The target is a bacterial ferredoxin family protein.

Target sequence: MITRVDPQRCTGCGTCQEVCPLDVLRLDGKEKKAVIRYPEDCQTCFVCELECPAGAITVGPFRKERPRIMD

Starting antibody Fv, numbered sequentially along each chain (H: marks heavy-chain residues, L: marks light-chain residues, and target residues have no prefix): VH: EVQLVQSGAEVKKPGSSVKVSCKASGYSSSLLLVHWVRQAPGQSLEWIGYILTIIGRTDYNQKFKNRATLTVDNPTNTAYMELSSLRSEDTAFYYCVNKKRGPSYWGQGTLVTVSS VL: DIQLTQSPSTLSASVGDRVTITCRASESLNESRQYRLTWFQQKPGKAPKLLMYAVSRLGSGVPSRFSGSGSGTEFTLTISSLQPDDFATYYCQQSLRSISSFGQGTKVEVK

All structures and binding outcomes described here are computed predictions, not measurements.

After the replacement of R with H at position H:101, the predicted affinity for the target is lower. In the parent sequence this CDR-H3 arginine rests against T15. The mutant cannot be placed reliably on the target, so its contacts offer no explanation, although the shorter reach and largely neutral ring of histidine are plausible causes. The arginine is retained.

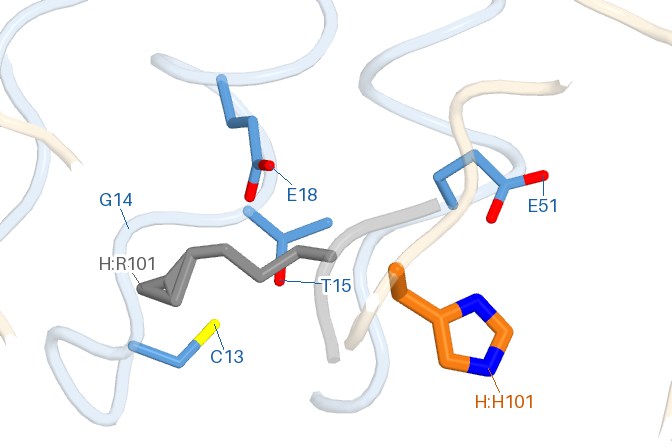
R to H at position H:101 near T15, E18 and E51, with the old side chain in gray, the new one in orange and target residues in blue. These views use one predicted model apiece and draw its polar contacts as dashes; the text goes by what most predictions agree on, which may be fewer bonds.

Were the binder to take on I to H at position H:55, the expected result would be a loss of binding. The CDR-H2 isoleucine lies against Q43 and C45, whereas the histidine mutant has no dependable modelled arrangement. A polar ring may be a poor substitute for an aliphatic side chain on this patch. The parent sequence is unchanged.

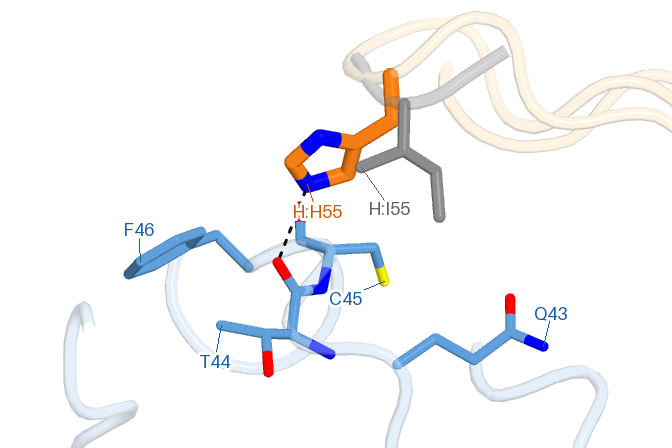
I to H at position H:55, with Q43, T44, C45 and F46.

The mutant with S to D at position L:56 is a stronger predicted binder than the parent sequence. Neither residue makes a persistent contact with the target from this CDR-L2 site. Elsewhere, H:R57 comes to rest against L22 and L:R36 against D23, while H:K99 loses its packing with E18. Any benefit therefore appears indirect, and the local contacts do not explain it. The aspartate is carried forward.

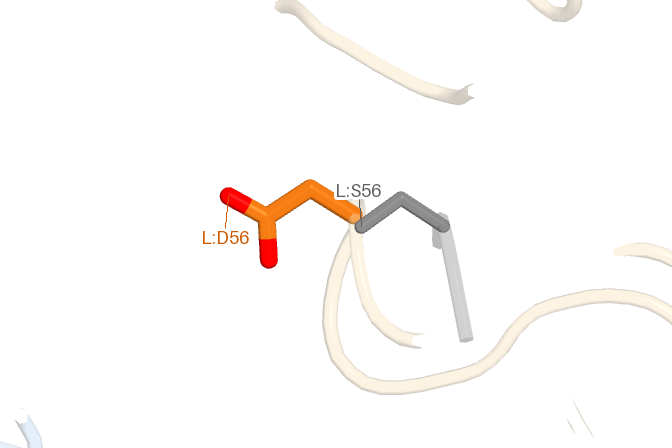
S to D at position L:56, with no target residue near enough to be drawn.

Computational assessment of L to V at position H:32 places it above the parent sequence. The CDR-H1 leucine spans the helical residues V47, L50 and E51, of which the smaller valine reaches only E51. H:R57 also loses its hydrogen bond and packing with Q43, and H:K100 its salt bridge with E51. On the light chain, however, L:D56 forms a salt bridge with K32, and L:R57 settles against the same lysine despite their like charges. The smaller side chain may let the Fv sit differently, though the contacts leave it unclear why the exchange is favorable. This mutant becomes the parent sequence.

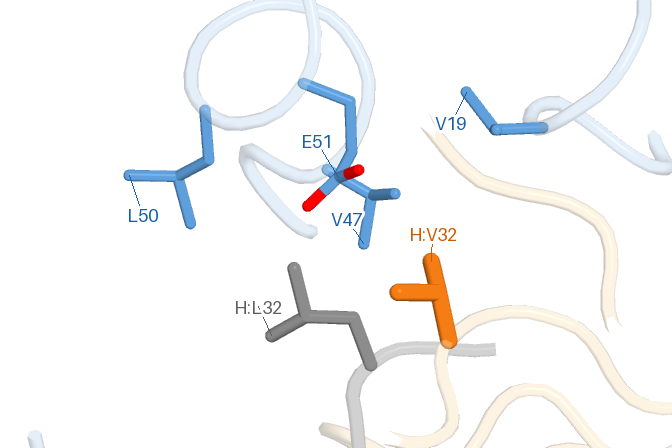
L to V at position H:32, with V19, V47, L50 and E51.

After L to V at position H:52, the modelled affinity is lower. The CDR-H2 leucine touches both P21 and C45, while valine keeps P21 alone. Being a carbon shorter, valine probably cannot span this nonpolar surface, so the same shortening that is favored at H:32 is costly here. The leucine stays.

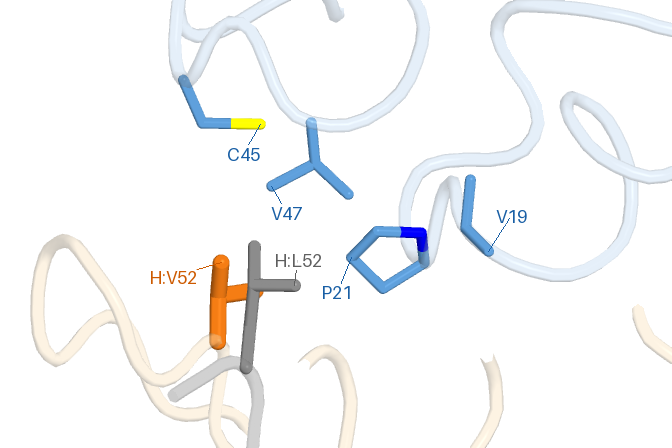
L to V at position H:52, with V19, P21, C45 and V47.

Were the binder to take on D to W at position L:56, the predicted result would be an improvement in binding. The salt bridge from aspartate to K32 gives way to packing of the tryptophan against G29 and K32. L:R57 no longer lies against K32, which removes a close pairing of positive charges, and L:Q34 gains contact with R26 and D28, including a hydrogen bond to the latter. A broad aromatic surface and reduced repulsion plausibly outweigh the lost ion pair. Tryptophan succeeds aspartate in the parent sequence.

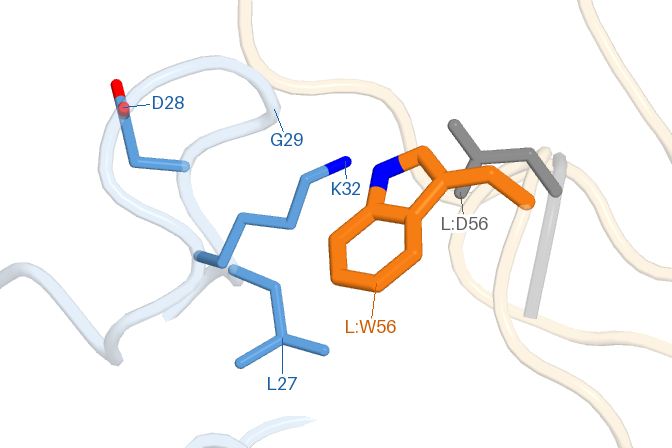
D to W at position L:56, with L27, D28, G29 and K32.

The mutant with L to Y at position L:96 is comparable to the parent sequence in predicted binding. The CDR-L3 leucine only grazes D23 and R26, and tyrosine adds an equally faint contact with Y38. Elsewhere, H:R101 gains a hydrogen bond to the L50 backbone and L:E31 gains packing and a salt bridge with R26, without evident net benefit. The replacement is not adopted.

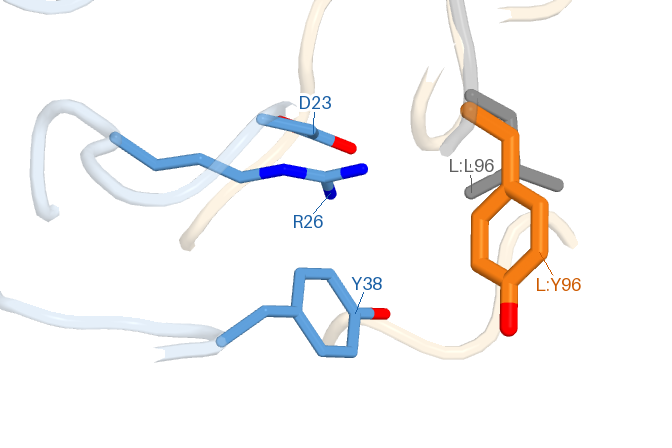
L to Y at position L:96, with D23, R26 and Y38.

The calculation for L to S at position L:96 places it level with the parent sequence. Like leucine, serine merely brushes D23 and R26. New hydrogen bonds, from H:R101 to the L50 backbone and from L:S98 to the P21 backbone, do not shift the outcome. Since aliphatic, aromatic and small polar side chains fare alike, this position probably contributes little. Leucine is kept.

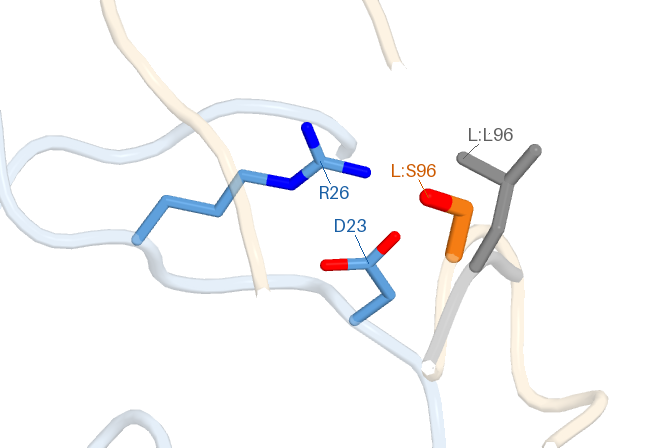
L to S at position L:96, with D23 and R26.

After K to R at position H:100, the predicted affinity is higher. In the parent sequence this CDR-H3 lysine makes only glancing contact with T15, V19 and E51. Arginine lies against E51 and restores the salt bridge lost with the replacement at H:32, probably because its longer side chain and broad guanidinium group reach the carboxylate more readily. H:V32 shifts from E51 to V47, L:R36 gains a hydrogen bond to the C20 backbone, and L:Y53 meets G14, while H:R101 loses contact with P53 and L:R36 with R26. The arginine is carried forward.

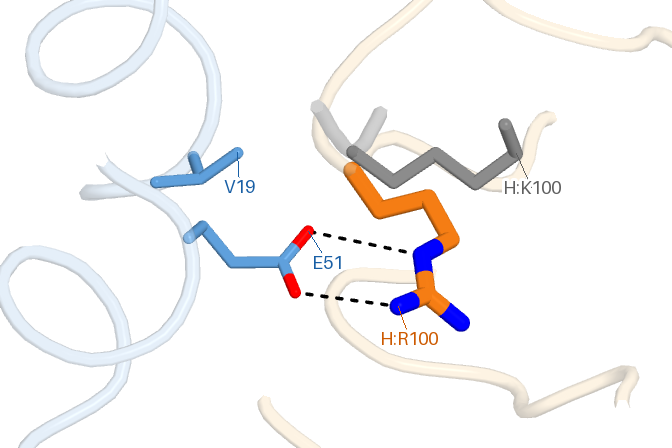
K to R at position H:100, with V19 and E51.

With S to A at position L:98, the binder would be expected to lose affinity. The CDR-L3 serine lightly touches P21 and L22, and alanine only P21. The larger differences arise in CDR-L1, where L:R33 loses its salt bridge with D28, its backbone hydrogen bond with G29 and its packing against K30. L:Y35 gains contact with G29 and a hydrogen bond from its backbone to Q17, apparently too little to compensate. The serine hydroxyl may help to position the light-chain loops, and the serine is retained.

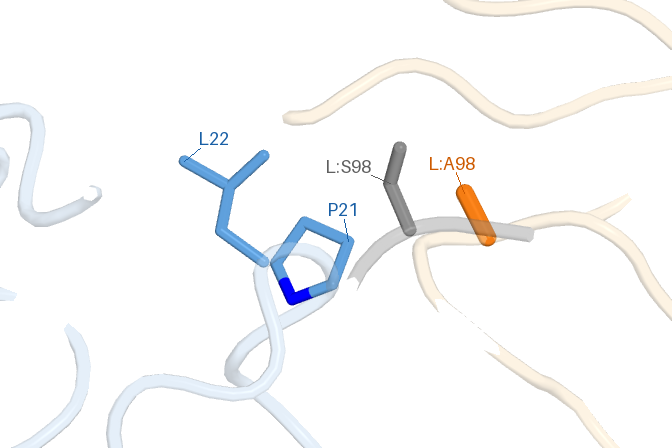
S to A at position L:98, with P21 and L22.

The mutant with Y to W at position H:50 is predicted to bind about as well as the parent sequence. Tryptophan preserves the contact of the CDR-H2 tyrosine with P21 and extends to L22. H:I54 gains contact with P67 and L:R36 with R26, but H:R57 leaves Q43 and L:R36 loses its hydrogen bond to the Q17 backbone. Either aromatic ring seems adequate against the proline, and the other changes may cancel. Tyrosine remains.

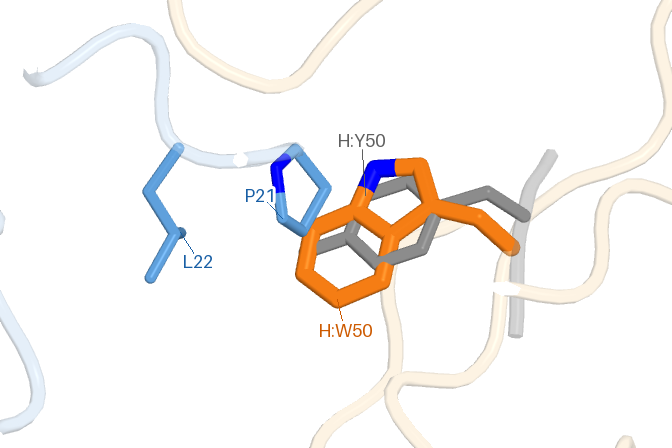
Y to W at position H:50, with P21 and L22.

Modelling of R to Y at position H:101 places it far below the parent sequence. By this stage the arginine donates a hydrogen bond to the L50 backbone, lies against E51, and bonds to E51 through its own backbone. Tyrosine keeps the interactions with E51 and adds packing against T15 and P53, but forfeits the bond to L50. New contacts of H:I54 with V47 and L:R36 with R26 do not rescue it. Together with the histidine mutant, this suggests that a ring cannot stand in for a flexible, positively charged donor beside the acidic E51. The arginine stays.

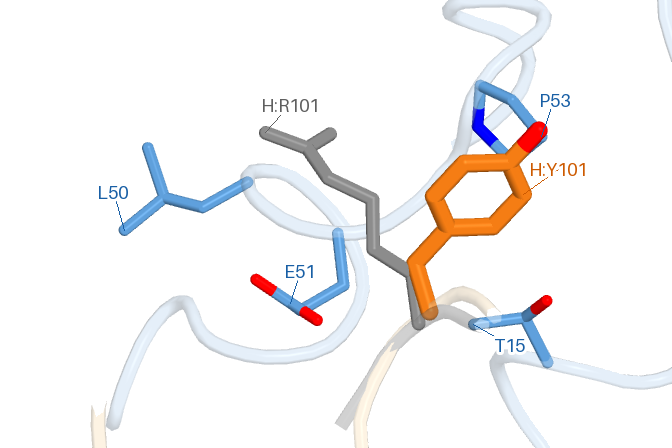
R to Y at position H:101, with T15, L50, E51 and P53.

After A to S at position L:54, the computed affinity is lower. Serine maintains the contact of this CDR-L2 alanine with L27 and adds a hydrogen bond to Q17. However, L:R36 loses its bond to the C20 backbone and its packing with D23, and L:Y53 parts from G14. Accommodating the hydroxyl may disturb neighboring interactions that are worth more than the new bond. Alanine is kept.

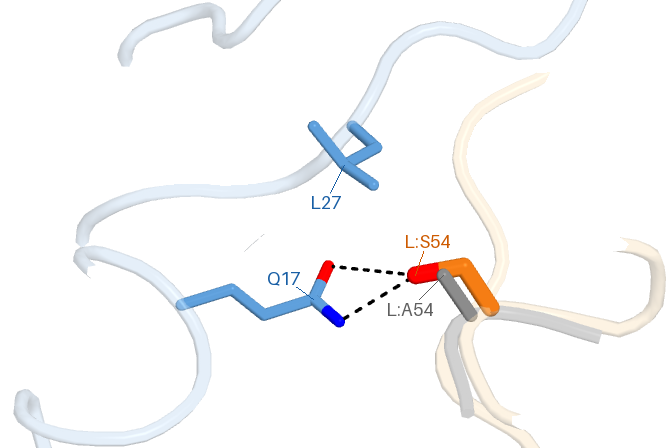
A to S at position L:54, with Q17 and L27.

Were the binder to take on N to Q at position L:30, the predicted result would be a large loss of binding. The CDR-L1 asparagine forms a hydrogen bond with Y38. Glutamine carries the same amide one methylene farther out, which may spoil that geometry, but the mutant yields no trustworthy model of the complex in which to check this. The parent sequence is unchanged.

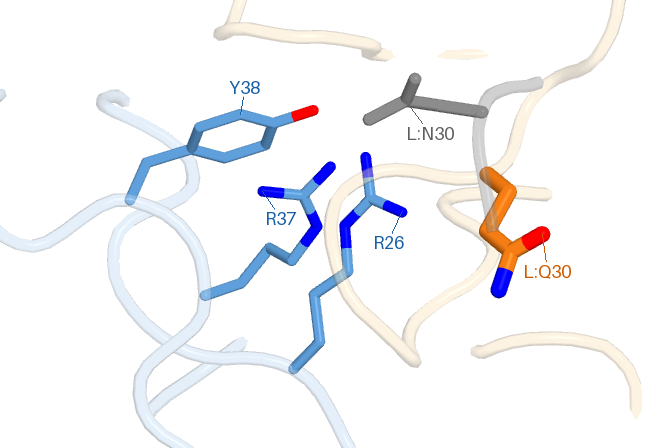
N to Q at position L:30, with the mutant superimposed on the pose of the parent sequence beside R26, R37 and Y38.

The mutant with K to R at position H:99 is a weaker predicted binder than the parent sequence. Both residues form a salt bridge from CDR-H3 to E18, and arginine also lies against that glutamate. The heavy chain gains contacts, H:V32 with I69 and H:I54 with V47, but L:Q34 loses its hydrogen bond and packing with D28, and L:W56 leaves G29. With the charge already paired, the bulkier group may simply shift the Fv at the expense of the light chain. Lysine is retained.

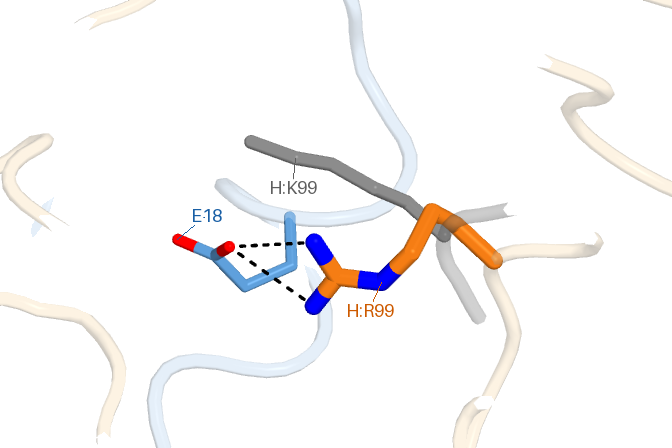
K to R at position H:99, with E18.

The best design overall carries L to V at position H:32, K to R at position H:100, and S to W at position L:56, the last reached by way of aspartate. Its predicted binding is far better than that of the starting Fv, and its interface is modelled with confidence.

Final sequence: VH: EVQLVQSGAEVKKPGSSVKVSCKASGYSSSLVLVHWVRQAPGQSLEWIGYILTIIGRTDYNQKFKNRATLTVDNPTNTAYMELSSLRSEDTAFYYCVNKRRGPSYWGQGTLVTVSS VL: DIQLTQSPSTLSASVGDRVTITCRASESLNESRQYRLTWFQQKPGKAPKLLMYAVWRLGSGVPSRFSGSGSGTEFTLTISSLQPDDFATYYCQQSLRSISSFGQGTKVEVK

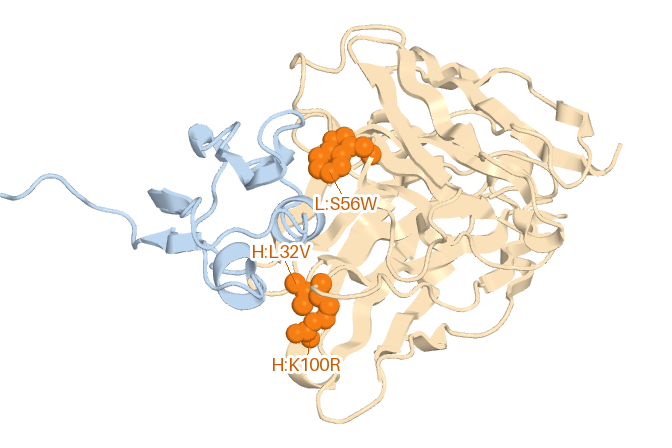
The whole final complex, with the target in pale blue, the binder in pale orange and the side chains that differ from the start as orange spheres.

For this target, the predictions favor a binder that combines nonpolar packing with well-placed positive charges. H:L33, H:Y50, H:L52 and H:I55 cover the surface formed by V19, P21, Q43 and C45. Either tyrosine or tryptophan serves at H:50, while H:52 and H:55 do best with their large aliphatic side chains, and H:32 with the smaller valine. Basic residues meet the acidic groups: H:K99 pairs with E18, H:R100 with E51, L:R33 with D28, L:R36 with D23, and L:R97 with E40 and D41, although these light-chain arginines are untested by replacement. The predictions also favor arginine at H:101 for the L50 backbone, tryptophan at L:56 against L27, G29 and K32, and asparagine at L:30 for Y38, whereas L:96 tolerates varied side chains.

The replacements to avoid, on the same computed evidence, are histidine or tyrosine at H:101, histidine at H:55, a shorter side chain at H:52, a longer one at L:30 or H:99, and adding a hydroxyl at L:54 or removing it at L:98. An extra local contact is not enough to improve predicted binding, particularly when it comes at the cost of the light chain's interactions with the target.